User: How does this minibinder sit on its target, a DUF1566 domain-containing protein from Alistipes?

Target: MKLLLYAVCFAALVGCSPKYGVGDYYEAEGVRGVVFSVTDGGRHGKILSLEETSLPWQTGRGIDVVGAADQDNGAVNLEQVKSQDNWQERFPAFAWCAGLGEGWYLPAVNEMAEINASHEAVNAALVAVQGTPLETQGVTFLYWSSTETGKYEASGGWLYAKSFKPSDEIKNYSQHVRAVRAF

Starting design: LEELRRRLEELTYPIDFYEGLVDELKDSGDEGVKIPDSGKSLRHARRKLAEAEARRRAVEAEIERRQ

Predicted starting complex, target first:
């Protein structure tokens, strides 16, 4: 058994675990990100991936409704997508996010709203750790959410708006892709 | 500047997509007519076309401003 400080390990799992704030750099057990949302006094929350890419929401023949319509939890949407044949090839934005490791997913539309609410602090942290900042200027791509809105469209949005306003976007069109993970 | 020009070229895709939907449905005369298998209306397709065209104009203006 570890010493009291780490029997304290059990207390640390309950009462002494690290507390994070929005904009903190997160690094634990090989998982790295920037905190954009917190719960439980900062002991739990969500992190944003340090890097991003540009990919379609869905590609290939027979684009159709897949049922990934959860507005609050992109992990639920990922499970709907994973039920599809050849999903890694057909849903590139989802596959990229899941490929970052266990627990990573494409955020749902309301999770995008959380990222937008914190984008200044998040970008300051990304710059500090030499990650890729969120695009908050200009007229370039928007960011994909995992939330489906129809046969041909899914929700995306701009992360530089004072308030987040989702937009229906064509699934087989490339947009910015960023992943999130719970901690 | 190079990124903006690439984005400008890419905007032809959503414009063509929504133009096709509008052209398919406009003869109904009913803004509420549904796109097959979509649940979305002709009114929605027209709004998205107008948005994509506005995005194209915004990118064009930004390119002009930077020259």
């Amino acid at each position: 058994m570890k010493l009291l400080l780490y029997a304290v390990c059990f207390a640390a799992l309950v009462g002494c675990s690290p507390k994070y704030g929005v904009g903190d750099y997160y690094e634990a057990e090989g998982v790295r990100g920037v905190v954009f949302s917190v719960t439980d006094g900062g002991r739990h929350g969500k992190i944003l991936s340090l890097e991003e890419t540009s990919l379609p929401w869905q590609t290939g023949r027979g684009i159709d409704v897949v049922g990934a319509a959860d507005q609050d939890n992109g992990a639920v949407n990922l499970e709907q997508v994973k039920s599809q044949d050849n999903w890694q090839e057909r849903f590139p934005a989802f596959a990229w996010c899941a490929g970052l490791g266990e627990g990573w997913y494409l955020p749902a539309v309301n999770e995008m709203a959380e990222i937008n609410a914190s984008h200044e602090a998040v970008n300051a942290a990304l710059v500090a750790v030499q990650g890729t900042p969120l695009e908050t200027q200009g007229v370039t791509f928007l960011y994909w959410s995992s939330t489906e809105t129809g046969k041909y469209e899914a929700s995306g949005g701009w992360l530089y708006a004072k308030s987040f306003k989702p937009s229906d976007e064509i699934k087989n069109y490339s947009q910015h892709v960023r992943a999130v993970r719970a901690f | 500047l190079e990124e903006l020009r690439r984005r400008l070229e890419e905007l032809t895709y959503p414009i063509d997509f929504y133009e096709g939907l509008v052209d398919e449905l406009k003869d109904s005369g009913d803004e509420g007519v549904k796109i097959p298998d979509s649940g979305k209306s002709l009114r929605h397709a027209r709004r998205k076309l107008a948005e994509a065209e506005a995005r194209r104009r915004a990118v064009e203006a930004e390119i002009e401003r930077r020259q």

Advisor: Two helices and the loop between them meet the target. On helix 1, R7, E10 and P14 gather around target Y173, while Y13, F17 and Y18 rest against target I170. In the loop, D37 pairs with target K151, and K40 with target E153 and D168. On helix 2, H44 hydrogen-bonds to target E153, and K48 grips the target strand from S167 to E169. Every structure and binding outcome here is computed, not measured.

User: What does L21S do in helix 1?

Advisor: Predicted affinity is higher, and this mutant becomes the working design. Neither leucine nor serine holds a steady contact with the target, so the effect is probably indirect. In the binder's loop, D37 now hydrogen-bonds to target Y152 and lies against it.

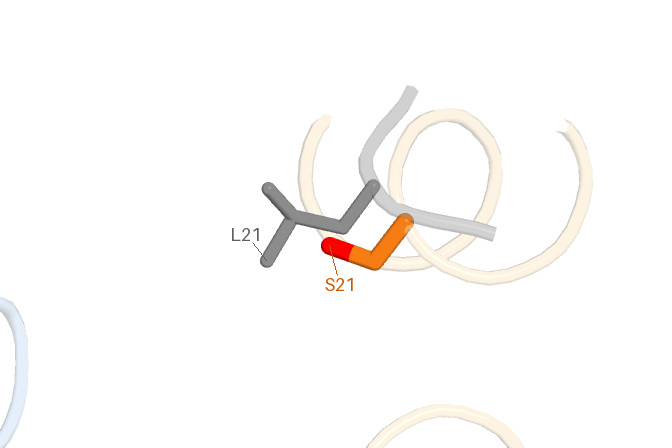
L21S, with no target residue near enough to draw; close-ups show old side chains in gray, new ones in orange and target residues in blue. Each close-up shows one of several predicted models, with close polar atoms joined by dashes; some don't hold up in repeat predictions, and the text doesn't count them.

User: And E3Q+E51K, one in each helix?

Advisor: Predicted affinity is far lower, with no reliable pose, so both replacements are dropped. E3 only grazes target F141, and E51 only grazes target S167. Together the changes make the binder more positive, but such faint contacts don't explain the loss.

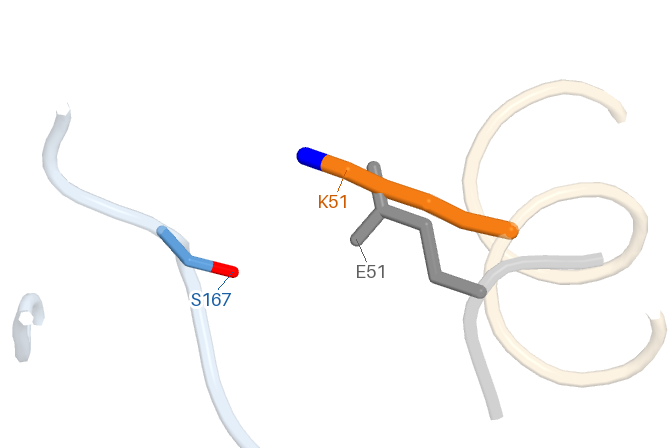
E51K beside target S167.

User: How does R55K+E62D fare in helix 2?

Advisor: It has much lower predicted affinity and no dependable placement, so the working design stays. R55 forms a salt bridge with target E169, and E62 rests on target V139. Both replacements keep the charge but shorten the reach, which may matter at either site.

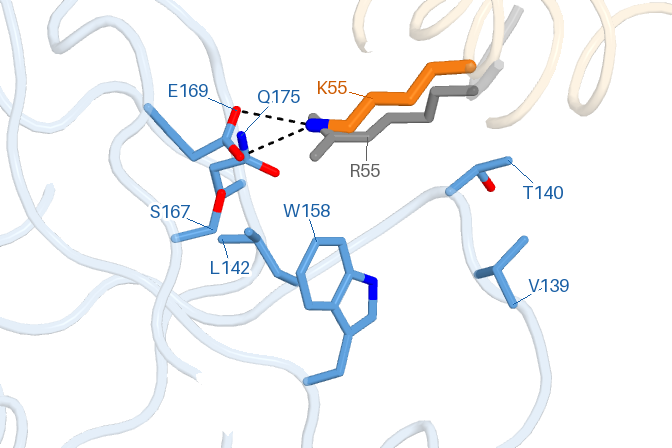
R55K with target residues including V139, W158 and E169.

User: What about E10Y+Y13I+H44Y?

Advisor: Predicted affinity comes out higher, and all three are kept. Y10 lies against target Y173, as the glutamate did, and adds target S174. I13 trades target I170 for Y173 while staying on N172. Y44 keeps the histidine's hydrogen bond to target E153 but leaves D168. Elsewhere, binder R7 swaps its bonds to target T140 and Y173 for S54 and H176, and binder R55 meets target W158. More nonpolar surface around the Y173 ring plausibly helps, though no single replacement can be credited.

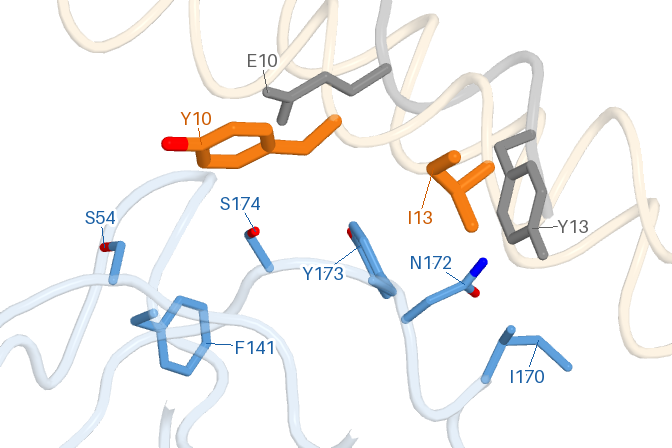
Y13I and E10Y near target I170, N172, Y173 and S174.

User: What happens with Y10D+L11S+F17Y in helix 1?

Advisor: This mutant has lower predicted affinity and is set aside. D10 still meets target Y173 but loses S174, and S11 only brushes the Y173 ring that leucine leaned on. Y17 keeps the phenylalanine's contacts with target Y152 and I170. Binder R7 also shifts back toward target T140 and Y173. Small polar side chains may cover that ring less well.

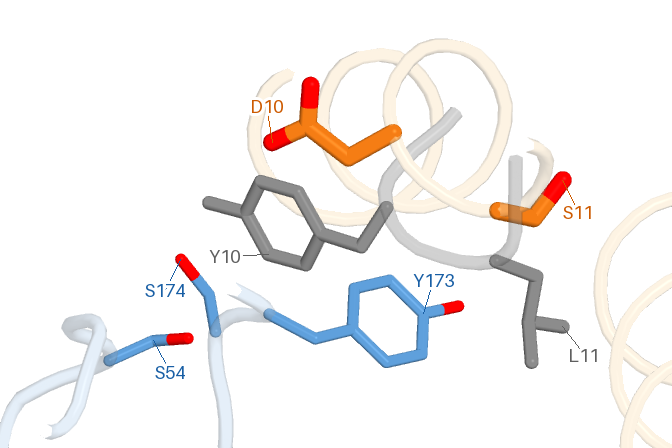
Y10D and L11S with target S54, Y173 and S174.

User: And R7Q+P14A, in the same helix?

Advisor: The pair gives higher predicted affinity and joins the working design. Q7 stays against target T140 and hydrogen-bonds to Q175, where arginine bonded to target S54 and H176. A14 gives up the proline's contact with target Y173 and just skims I170. Binder L4 now meets target T140, and binder Y10 gains a hydrogen bond to target E169, although L11 and I13 each lose a contact. Removing a proline may let the helix settle differently, but its share can't be separated from the glutamine's.

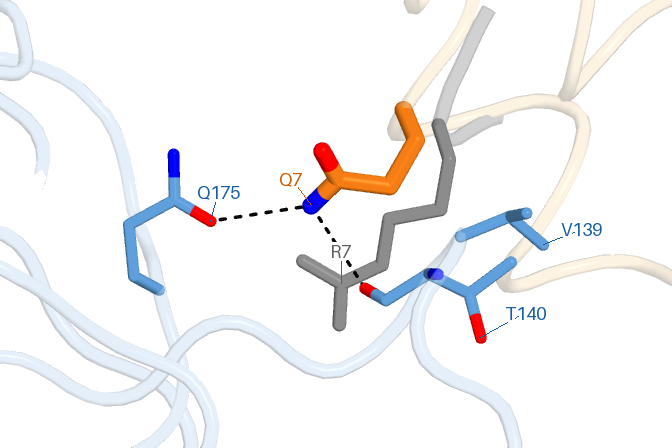
R7Q near target V139, T140 and Q175, with the old binder laid onto the new pose.

User: How does S38L do in the loop?

Advisor: Predicted affinity is far lower, and the mutant, which has no trustworthy pose, is discarded. S38 sits against target Y152. Leucine may be too bulky there, or may disturb the loop that positions binder D37.

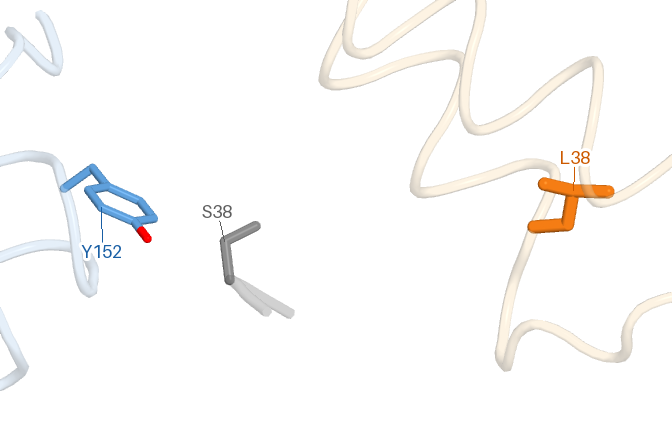
S38L beside target Y152, with the mutant laid onto the earlier design's pose.

User: What comes of L4Q+Q7N+Y18R+D37N?

Advisor: Lower predicted affinity, so none is kept. Q4 leaves target T140 and only grazes Q137 and V139. The shorter N7 loses target Q175 and bonds to the V139 backbone. R18 turns the tyrosine's hydrogen bond with target E153 into a salt bridge and also reaches the D168 backbone. Uncharged N37 loses both the salt bridge to target K151 and the hold on Y152, which binder S38 leaves too. The loosened loop may outweigh the new bonds, though any of the four could contribute.

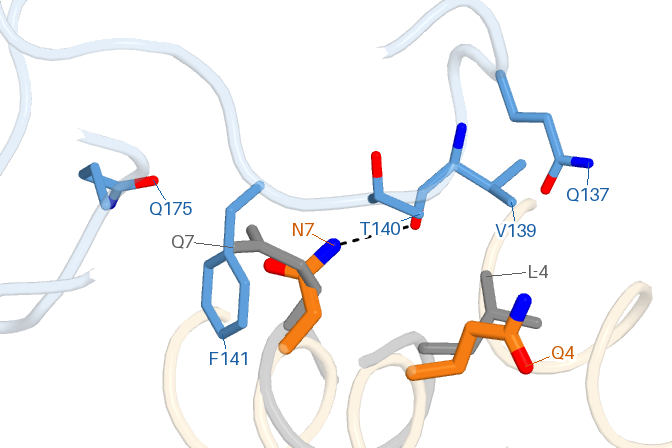
Q7N and L4Q with target Q137, V139, T140, F141 and Q175.

User: And Y10W+D37I+V59A?

Advisor: Here predicted affinity is much lower, no convincing pose emerges, and the working design stands. Y10 hydrogen-bonds to target E169 and the I170 backbone while resting on Y173, an arrangement tryptophan probably can't copy. Isoleucine can't supply D37's polar bonds to target K151 and Y152. V59, in helix 2, hardly reaches target V139, making it a less likely cause.

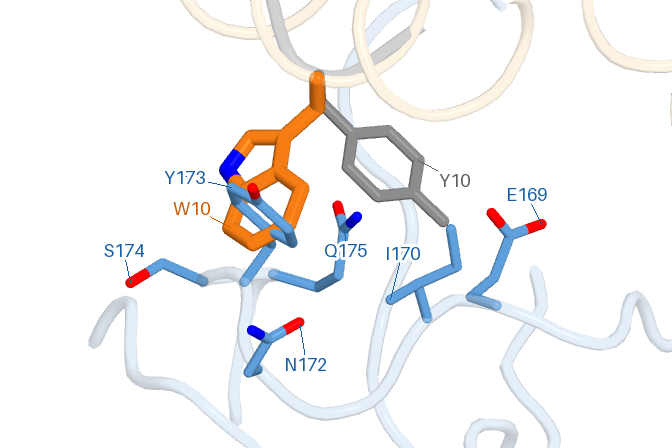
Y10W near target E169, I170 and Y173, with the mutant laid onto the earlier design's pose.

User: What about Y10F+Y44K+K48E+R55K?

Advisor: With far lower predicted affinity and no reliable placement, it is dropped. F10 lacks the hydroxyl that bonds to target E169. The other changes remove the Y44 ring, now bonded to target D168, and shorten the partner of target E169 at position 55. K48E puts a negative charge where lysine bonded to target S167 and the D168 backbone, beside two acidic side chains. Repulsion is plausible, but the causes are entangled.

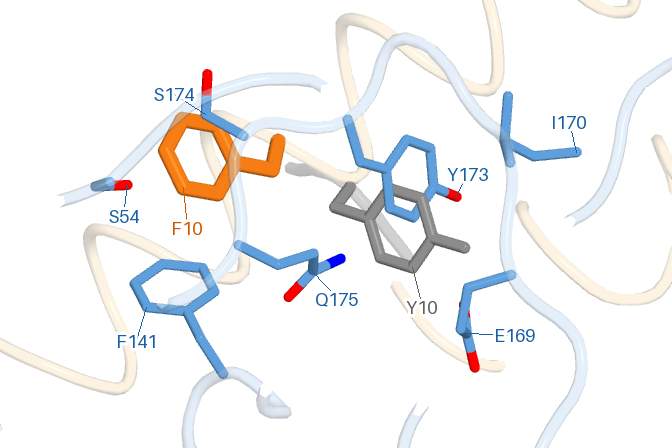
Y10F with target residues including E169, I170 and Y173.

User: What does Y10N do alone?

Advisor: Predicted affinity is far lower, without a dependable pose, so tyrosine stays. Asparagine can hydrogen-bond, but it is probably too short to reach target E169 while also covering I170 and Y173.

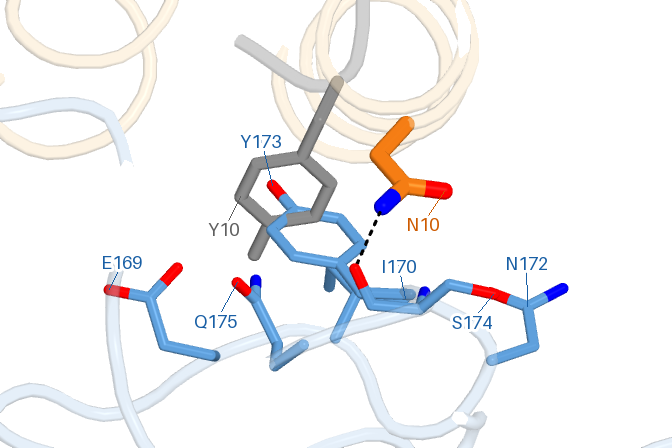
Y10N among target E169, I170, N172 and Y173.

User: How about L4N+Y44V?

Advisor: The result is lower predicted affinity, and neither is carried forward. N4 still rests on target T140, as leucine does. V44 has no steady contact, whereas tyrosine hydrogen-bonds to target D168 and lies against it. Binder D37 and S38 also let go of target Y152, although K40 gains a salt bridge to target E153. Y44 may help brace this end of the interface, but the mutant doesn't isolate it.

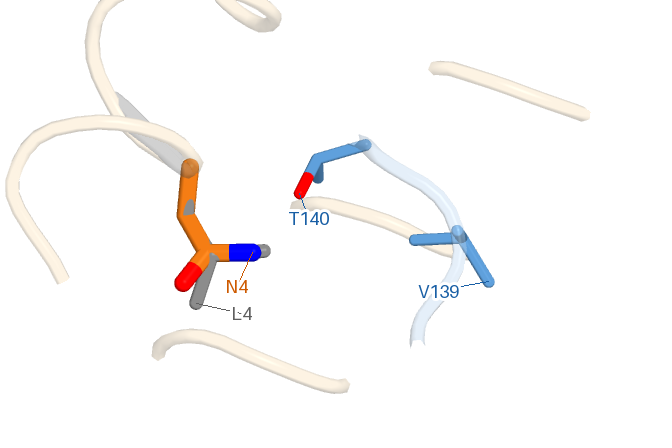
L4N beside target V139 and T140.

User: And Y10H?

Advisor: It leaves predicted affinity much lower and the pose uncertain, so it isn't kept. Histidine offers a ring and polar atoms, but likely lacks tyrosine's reach to target E169 and the I170 backbone. Glutamate and aspartate did allow a pose in earlier designs, so this sensitivity may belong to the present arrangement of helix 1.

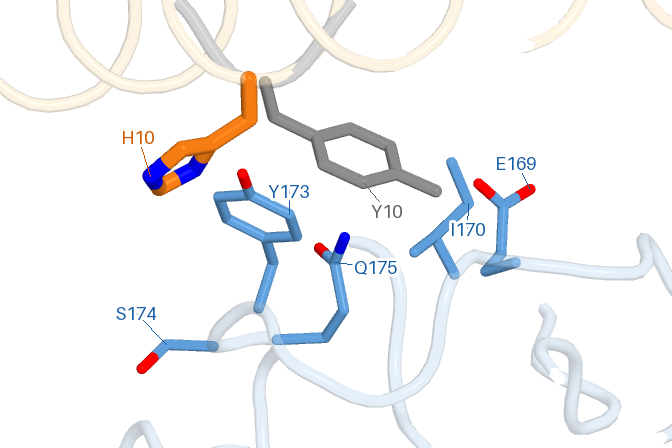
Y10H near target E169, I170 and Y173, with the mutant laid onto the earlier design's pose.

User: What happens with K34V+S41T+R55W+R56Y?

Advisor: Predicted affinity is higher, and this becomes the working design. Loop positions 34 and 41 and helix position 56 have no steady target contact before or after. R55 lay against target W158 and paired with E169. W55 spreads over target V139, L142, W158 and E169, and hydrogen-bonds to the V139 backbone. Binder K48 takes over the salt bridge to target E169. A broad ring seems to suit this largely nonpolar patch, although the other replacements may help indirectly.

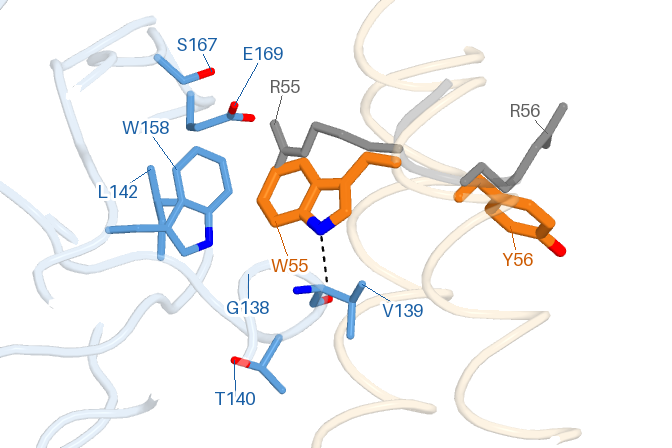
R55W and R56Y with target residues including V139, L142, W158 and E169.

User: How does Y18F+Y44F+V59H fare?

Advisor: Its predicted affinity is far lower, with no credible pose, and the working design is unchanged. The phenylalanines keep the rings but lack the hydroxyls that bond Y18 to target E153 and Y44 to target D168. That may leave those carboxylates short of partners. V59 has no steady contact, though an effect from histidine there can't be excluded.

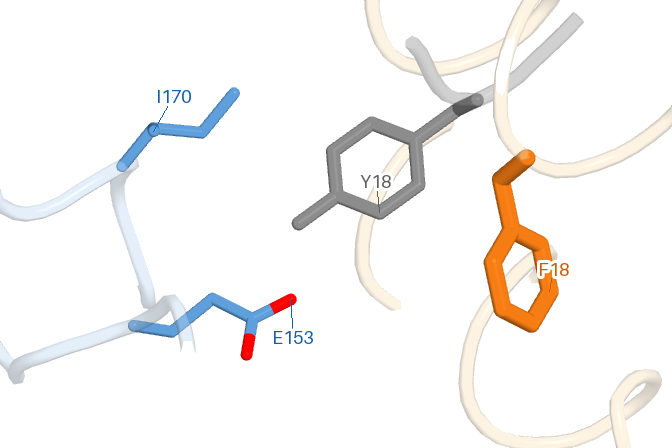
Y18F near target E153 and I170, with the mutant laid onto the earlier design's pose.

User: And D37S in the loop?

Advisor: This replacement gives much lower predicted affinity and is not adopted. Aspartate forms a salt bridge with target K151 and both bonds to and rests on Y152. Serine merely brushes K151, and binder S38 loses target Y152 too. The carboxylate seems to anchor the loop, which fits the losses in the mutants carrying asparagine or isoleucine here.

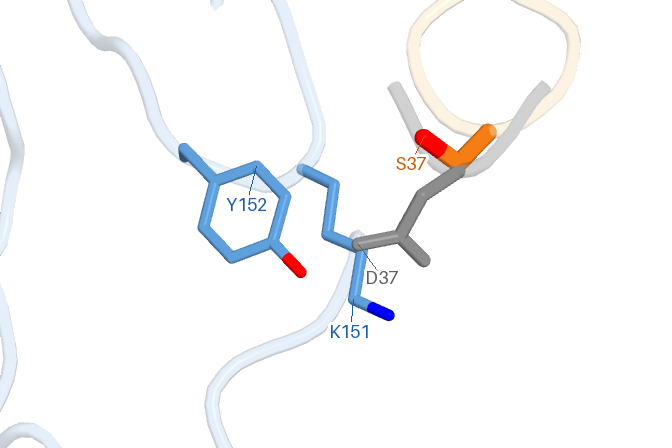
D37S beside target K151 and Y152.

User: Which design is best overall?

Advisor: The one carrying R7Q+E10Y+Y13I+P14A+L21S+K34V+S41T+H44Y+R55W+R56Y. Its predicted affinity is far higher than the starting design's, and its interface is modelled with confidence.

Final design: LEELRRQLEYLTIAIDFYEGSVDELKDSGDEGVVIPDSGKTLRYARRKLAEAEAWYRAVEAEIERRQ

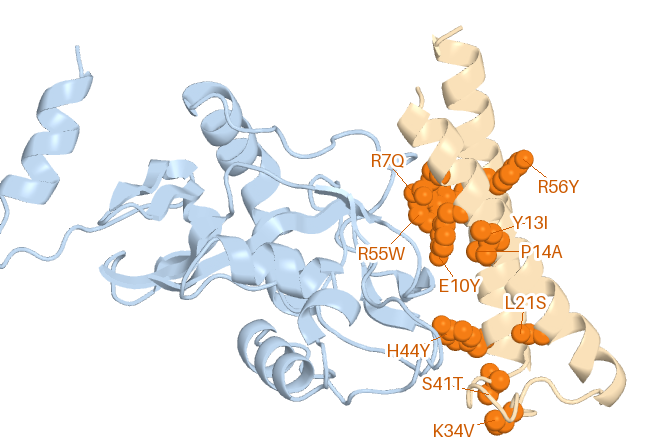
The whole final complex, with the target in pale blue, the binder in pale orange and side chains that differ from the start as orange spheres.

User: What does this target want from a binder?

Advisor: The predictions favor tyrosine at binder position 10, bonding to target E169 and the I170 backbone while covering Y173. They also favor aspartate at 37 and a small serine at 38, facing target K151 and Y152. Single replacements support these three choices directly.

The rest is inferred from contacts and combined changes. Along the target's acidic strands, the predictions favor hydrogen-bond donors: binder Y18 for E153, Y44 for D168, and a positive K48 for S167 through E169. Nonpolar areas suit binder W55 over target V139, L142 and W158, F17 over target Y152 and I170, and I13 against target Y173. Binder Q7 supplies bonds to target T140 and Q175.

The changes to avoid are shorter polar substitutes for Y10, loss of the charge at 37 and bulk at 38. Removing the hydroxyls at 18 and 44, or placing an acid at 48, also looks unfavorable.